The surface that the binder covers is a largely nonpolar stretch of loops and neighbouring helices on a NADAR domain-containing protein from Novispirillaceae. It offers phenylalanine and proline rings, aliphatic side chains and exposed backbone groups to a helical minibinder of 64 residues. All structures and changes in binding described here are computed predictions, not measurements.

The target has the sequence: MSAGAEAGAAPAVIDDFAGDYFWLSNFFPSPVEMDGALYITMENAFQAAKTLDPAARTAFETCGPDEAKMRGMAVTLRPDWEDVKVPVMEALLREKFAIPALARRLKATGTAEIVNRNVFGDTFWGITKGQGRNELGKALMRVRAGV

The starting binder is: MTYEEFEKKFSKYGLRELIAMAKQGDEEAKATIRFFLDIQEELPDFLPKFSKSFLEELRKAADL

A model of the two together, with the target as the first chain:
């Protein structure tokens, strides 16, 4: 029997949510349901969650996630946003990764560190220039533990 | 189309604008809608979340 090369293992660090890892991105077209409405990406749902006004949320349902991000910067924030933004993000991630095919992909990353690297200066959800809390990466790794 | 090409177009426009562009003959918009549908078919738990009429609108816009 010829030596069967093991398919490449996940790298020790996944820090680019493009190409083969685009499905880790909140911009991936994995629709999520939130409060009776369907959003075409997690980013759309997350940005909509910043407001409690159902009429304002409709603008986030099917727009591009870049537009959702811009619109989310302009909403009147719900008064508890700073308290709920991490639980909201994690709940959306758990819905996305309850989809069996996505759960299998996430499980296959093993123990790789997942880093939301960005060039936009987001130091809460990600890492920019080696600095940040990487709260999105941490939430992804918490969700991975349950798949 | 690559995931990178899809991401750029989809992120900027979303589905409603892509449908409008595709109806005007934009071939990249049609390809982007097809790529979106291919992703949903790979993950079929997503398809029942969409109304049948909206899925038909997407398919028609993409010449499917």
């Amino acid at each position: 029997m010829s030596a069967g090369a093991e398919a490449g293992a996940a790298p020790a660090v996944i820090d680019d949510f493009a190409g083969d890892y685009f499905w880790l991105s909140n911009f991936f077209p994995s629709p999520v349901e939130m409060d009776g409405a369907l959003y075409i990406t997690m980013e759309n749902a997350f940005q909509a969650a910043k407001t409690l006004d159902p009429a304002a949320r409709t603008a986030f349902e099917t727009c591009g996630p870049d537009e959702a991000k811009m619109r989310g910067m302009a909403v009147t924030l719900r008064p508890d946003w700073e308290d709920v933004k991490v639980p909201v993000m994690e709940a959306l991630l758990r819905e996305k990764f309850a989809i069996p095919a996505l759960a299998r992909r996430l499980k296959a990353t093993g123990t790789a560190e997942i880093v939301n690297r960005n060039v936009f200066g987001d130091t809460f959800w990600g890492i920019t220039k080696g600095q940040g809390r990487n709260e999105l990466g941490k939430a992804l790794m918490r969700v991975r533990a349950g798949v | 189309m690559t995931y990178e090409e899809f991401e750029k177009k989809f992120s900027k426009y979303g589905l409603r604008e892509l449908i409008a562009m595709a109806k005007q003959g934009d071939e990249e918009a049609k390809a982007t809608i097809r790529f979106f549908l291919d992703i949903q078919e790979e993950l079929p738990d997503f398809l029942p979340k969409f109304s049948k009429s909206f899925l038909e609108e997407l398919r028609k816009a993409a010449d499917l």

Each variant carries several swaps and is compared with the template, the best design up to that point. Swaps always refer to the binder.

With F6L, F36L, E42R and F50W, the binder is predicted to bind far more weakly. No reliable placement emerges, so only the old contacts offer clues. Binder Phe6 and Phe36 both rest on target Pro29, which leucines may cover less well, and binder Glu42 forms a salt bridge with target Arg105, which an arginine would probably repel.

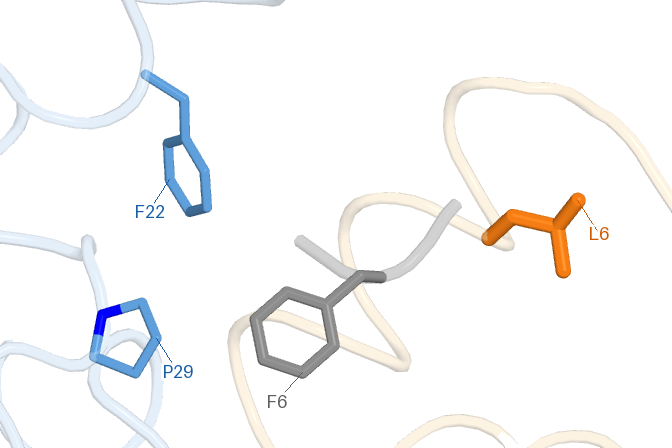
F6L, overlaid on the earlier pose, with the old side chain gray, the new one orange and target Phe22 and Pro29 blue. The close-ups each come from a single predicted structure, whose polar contacts are dashed; the text counts only contacts that most of the models share.

The pair E7W and Y13L underperforms in silico. Binder Trp7 keeps the glutamate's contact with target Phe22 and adds Phe27, while position 13 goes from grazing target Cys63 and Gly64 to grazing only the latter. These contacts do not explain the decline, but they show that added aromatic packing does not guarantee a gain.

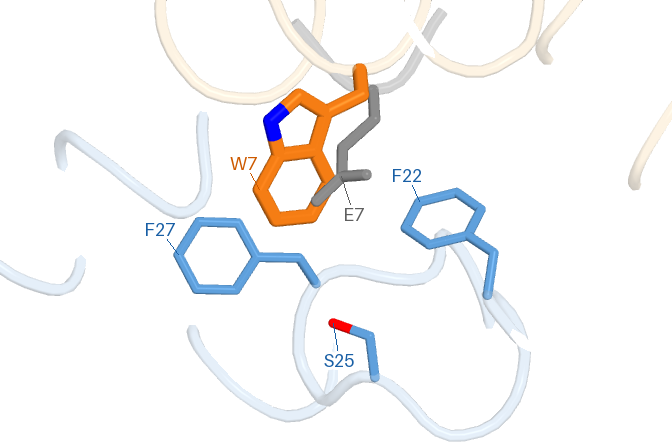
E7W beside target Phe22, Ser25 and Phe27.

Combining F10L and G14I gives a much lower predicted affinity. In the template, Phe10 of the first helix sits among target Pro29, Ile40, Thr41 and Pro65, and the binder's loop residue Gly14 skims target Ile40 and Thr62 to Gly64. The variant cannot be placed with confidence; plausibly leucine underfills the first site, or isoleucine crowds the second.

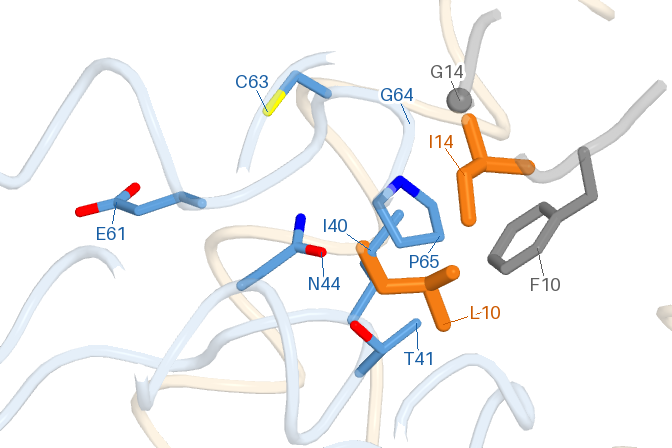
F10L and G14I, overlaid on the earlier pose, near target Ile40, Thr41, Cys63, Gly64 and Pro65.

With Y3E and F46L, the modelled interface improves, and this variant becomes the template. Binder Glu3 lies against target Phe22 as the tyrosine did, and adds a hydrogen bond to the backbone of Gly19. Binder Leu46 retains target Ser30, Pro31 and Ile99, suggesting that a ring is unnecessary there. Nearby, binder Asp45 and Lys49 gain target Pro100 and Ile99, respectively, so either swap could be responsible.

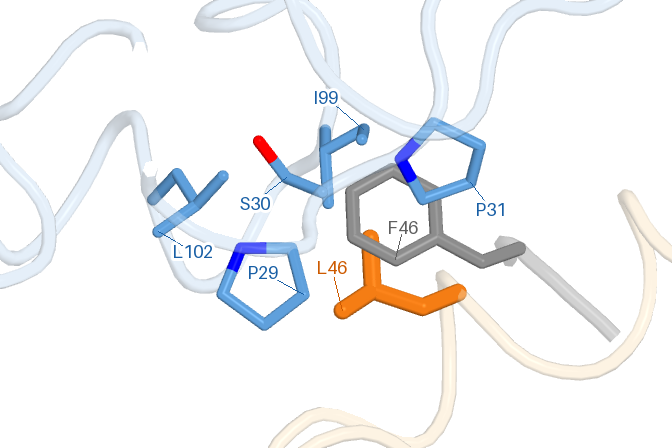
F46L among target Pro29, Ser30, Pro31, Ile99 and Leu102.

The variant carrying F10L, S11D, L15V and F50M is expected to be a much weaker binder. Once more, a design lacking the Phe10 ring finds no dependable position. In the template, the backbones of Ser11 and Leu15 also hydrogen-bond to those of target Asp66 and Thr62. An aspartate beside Asp66 could be repelled, and a β-branched valine could disturb the binder's second helix.

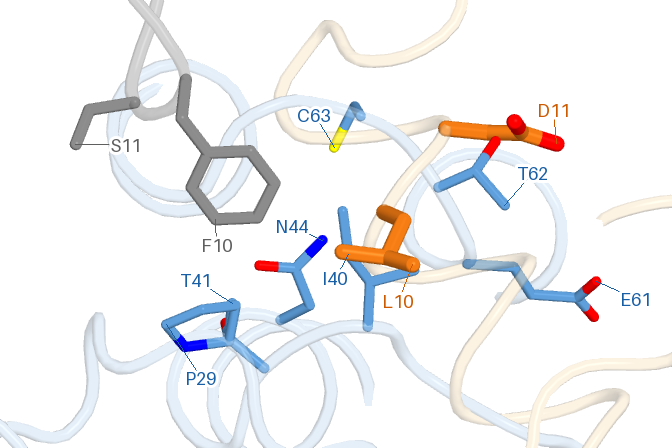
F10L and S11D, overlaid on the earlier pose, near target Pro29, Ile40, Thr41 and Thr62.

After E42H and D45F, the modelled interface deteriorates sharply. Binder Glu42 only brushes the target's N-terminus in this template, and His42 only brushes target Ala101. Binder Phe45 keeps target Pro100 but gives up Ile99. Elsewhere, binder Glu3 loses its bond to target Gly19 and binder Leu43 leaves target Phe28 for Ile99, which suggests a shift in how the whole binder sits.

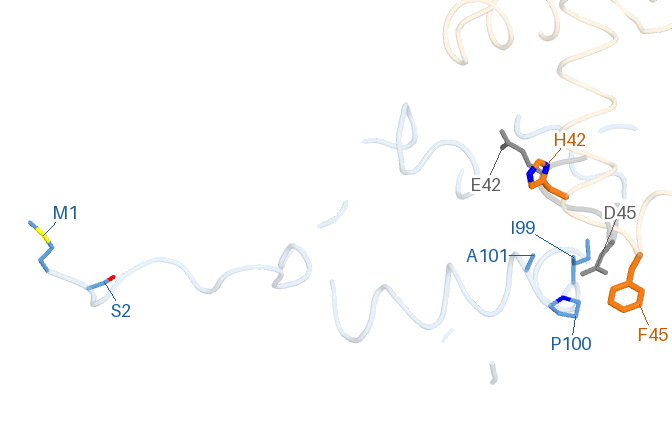
D45F and E42H with target Met1, Ser2, Ile99, Pro100 and Ala101.

Together, L15M, F36Y, I39V and K49T lower the predicted affinity greatly. The model settles on no trustworthy arrangement. In the template, Leu15 touches target Ile40, Phe36 and Ile39 share target Pro29, and Lys49 stretches across target Pro31, Leu38 and Ile99. The shorter valine and threonine may fail to reach these nonpolar partners, although no swap can be singled out.

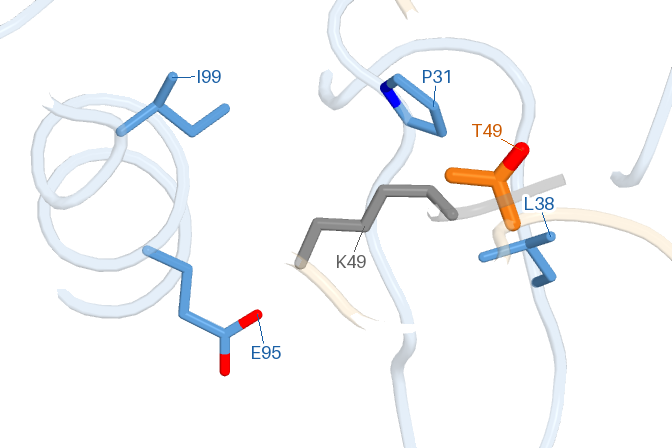
K49T with target Pro31, Leu38, Glu95 and Ile99.

A variant with E3D, K23E, L46D and F50L is predicted to bind more weakly. Binder Asp3, one methylene shorter than glutamate, no longer holds target Gly19 or Phe22. Binder Asp46 loses target Ser30, Pro31 and Ile99, as might be expected of a charge on a mostly nonpolar patch. Binder Leu50 keeps target Leu38 but not Pro31, and binder position 23 stays off the interface.

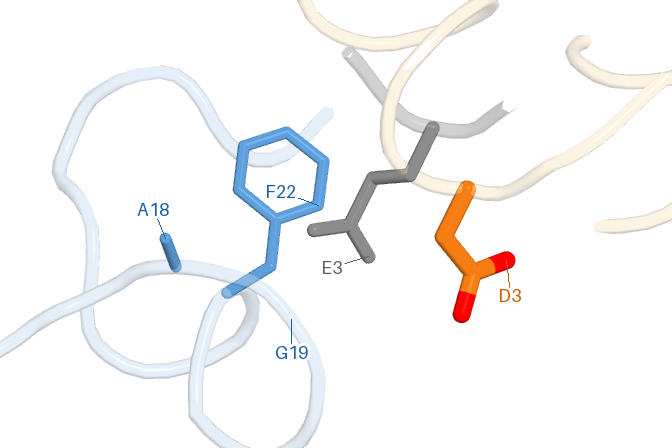
E3D beside target Ala18, Gly19 and Phe22.

The variant with E7R and P44H outperforms the template in silico and replaces it. Binder Arg7 leans on target Phe22, as the glutamate did, and position 44 makes no lasting contact before or after. Arginine can pair favorably with an aromatic ring, and removing proline may let the loop resettle. The contacts leave the cause open: binder Phe50 gains target Ile40, for example, but binder Leu46 loses target Ser30 and Pro31.

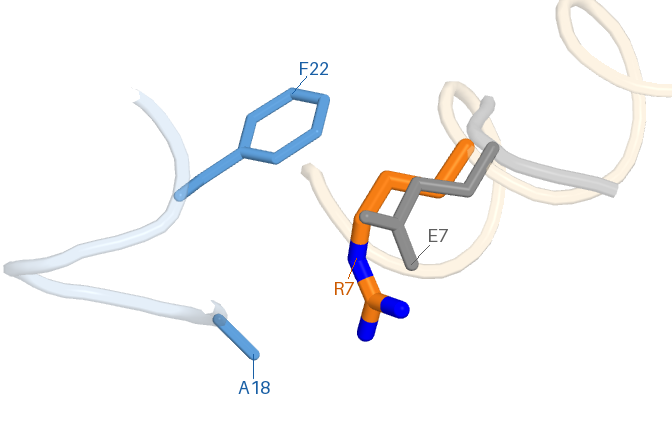
E7R beside target Ala18 and Phe22.

Introducing E3Q, F10W, Q40F and F50M yields what is expected to be a far weaker binder. Binder Gln3 and Trp10 add hydrogen bonds to the target backbone at Ala18 and Phe27, respectively, yet Trp10 loses target Pro65. Binder Phe40 cannot make the glutamine's bond to the backbone of target Pro29, and binder Met50 keeps target Leu38 while losing Pro31 and Ile40. The new bonds apparently do not repay these losses.

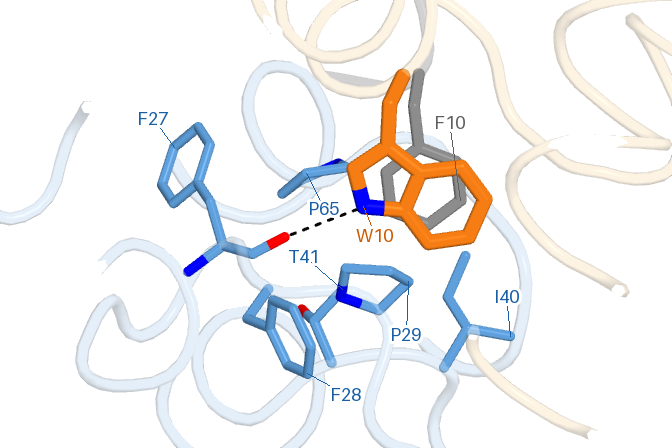
F10W among target Phe27, Pro29, Ile40, Thr41 and Pro65.

Predicted affinity is lower with F36Q and L43I. Binder Gln36 still meets target Pro29, though a polar amide is probably a poorer partner for proline than an aromatic face. Binder Ile43 keeps target Phe28 and Leu102 but exchanges Ser30 and Ile99 for Ala101. Either the added polarity or the altered branching could account for the decline.

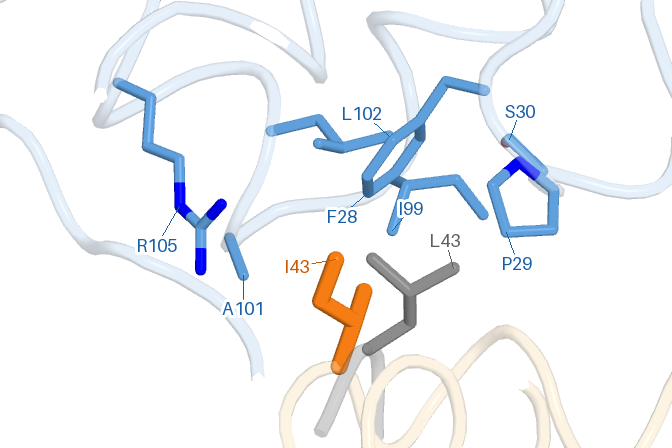
L43I among target Phe28, Ser30, Ile99, Ala101 and Leu102.

With S11A, R16S, E17G and L43F, the binder is predicted to bind more tightly, and all four swaps are carried forward. Binder Phe43 keeps target Phe28 and Leu102 and trades Ser30 and Ile99 for Trp23, Ala101 and Arg105, seemingly filling that recess better. Binder Ser16 hydrogen-bonds to both backbone and side chain of target Thr62, which the arginine scarcely reached. Binder Ala11 preserves the backbone bond to target Asp66, which needs no hydroxyl, and position 17 makes no stable contact. Positions 16 and 43 are the likeliest contributors, but neither is tested alone.

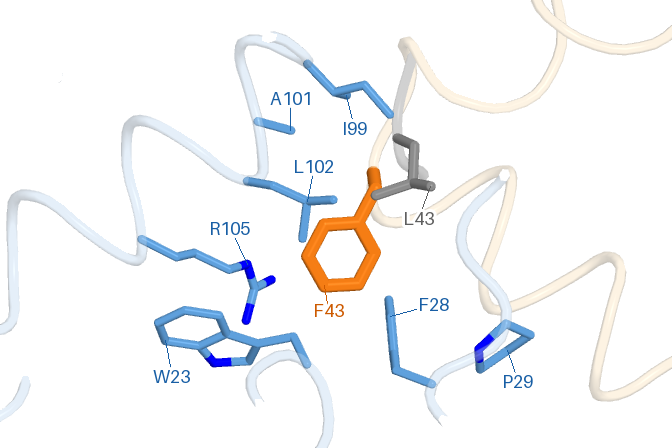
L43F among target Trp23, Phe28, Ala101, Leu102 and Arg105.

The modelled interface deteriorates with F50N and F54E. Binder Phe50 lies on target Pro31 and Leu38, whereas the small, polar Asn50 holds neither. Binder Leu47 and Pro48 take up those partners, apparently without making good the loss. Binder Phe54 only grazes target Thr62 and Glu54 is out of contact, so any cost there may arise within the binder's fold.

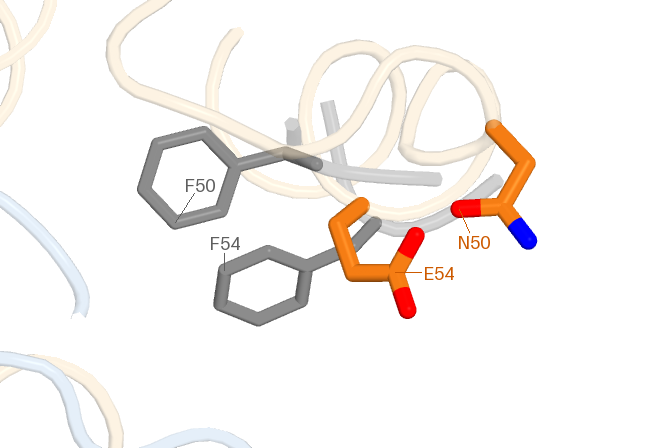
F50N and F54E, with the old binder overlaid on the new pose and no target residue near enough to draw.

The combination of F35V, D45G, F54L and E57K has a higher predicted affinity and becomes the template. The contacts offer little explanation. Binder positions 35, 54 and 57 have no persistent partner on the target, and Gly45 gives up target Pro100 for a glancing approach to Ile99. Glycine may ease the loop's conformation, as neighbouring Leu46 moves from target Pro31 to Ser30.

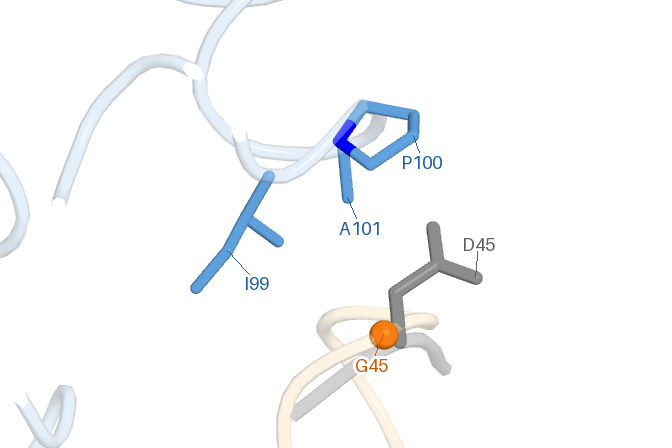
D45G beside target Ile99, Pro100 and Ala101.

Swapping in A11H and F43I is expected to make a weaker binder. Binder His11 keeps the backbone bond to target Asp66 and adds Pro65. Binder Ile43 retains target Leu102 but abandons Trp23, Phe28, Ala101 and Arg105 for Ser30 and Ile99, and binder Ser16 loses a hydrogen bond to target Thr62. The result fits the idea that this recess prefers a ring at position 43.

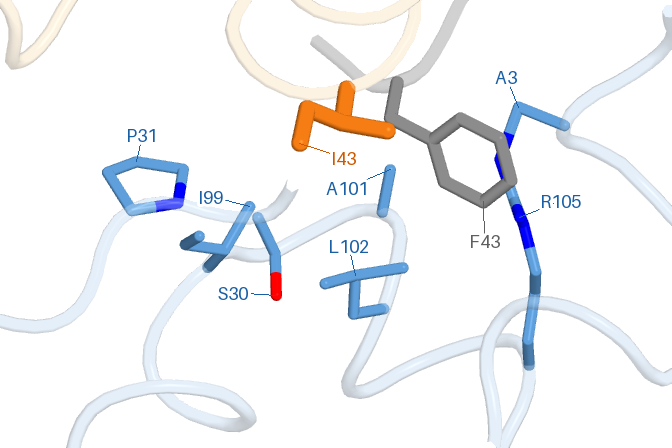
F43I among target Ser30, Ile99, Ala101, Leu102 and Arg105.

The variant with A11H, L15M, L46M and F50V underperforms in silico by a wide margin. Binder His11 and Met15 preserve their backbone bonds, and Met46 even adds target Phe28 and Leu102. Binder Val50, however, loses target Pro31 and hardly reaches Leu38. That is the clearest loss, though His11, present in both this variant and the preceding one, may contribute.

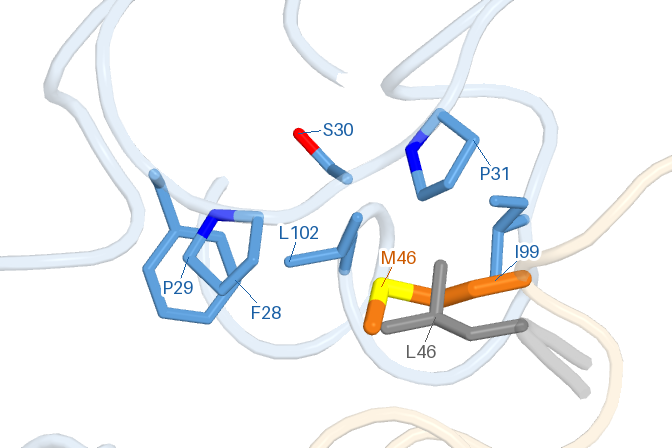
L46M among target Phe28, Ser30, Ile99 and Leu102.

The best design overall therefore carries Y3E, E7R, S11A, R16S, E17G, F35V, L43F, P44H, D45G, F46L, F54L and E57K, and is predicted to bind far more tightly than the starting binder, with a confidently modelled interface.

Its sequence is: MTEEEFRKKFAKYGLSGLIAMAKQGDEEAKATIRVFLDIQEEFHGLLPKFSKSLLEKLRKAADL

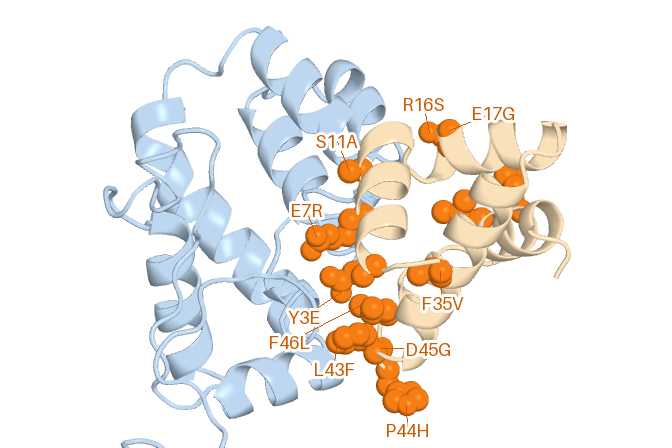
The final complex, with the target pale blue, the binder pale orange and side chains that differ from the start as orange spheres.

Because the swaps come in groups, preferences at single positions remain inferences. The predictions favor phenylalanine at binder position 10, against target Pro29, Ile40, Thr41 and Pro65; at 43, against target Trp23, Phe28 and Leu102; and at 50, against target Pro31 and Leu38. Binder Phe6, Phe36 and Ile39 complete the nonpolar cover of target Pro29, while leucine suffices at 46. The favored polar contacts mostly address the target's backbone: binder Glu3 to Gly19, Gln40 to Pro29, the main chain of a small residue at 11 to Asp66, and Leu15 and Ser16 to Thr62. At the edges, binder Arg7 lies on target Phe22 and binder Glu42 pairs with target Arg105. The predictions disfavor variants that shrink or enlarge the rings at 10 and 50, put isoleucine at 43, or bring polar side chains to 36, 46 or 50, even when new contacts appear elsewhere.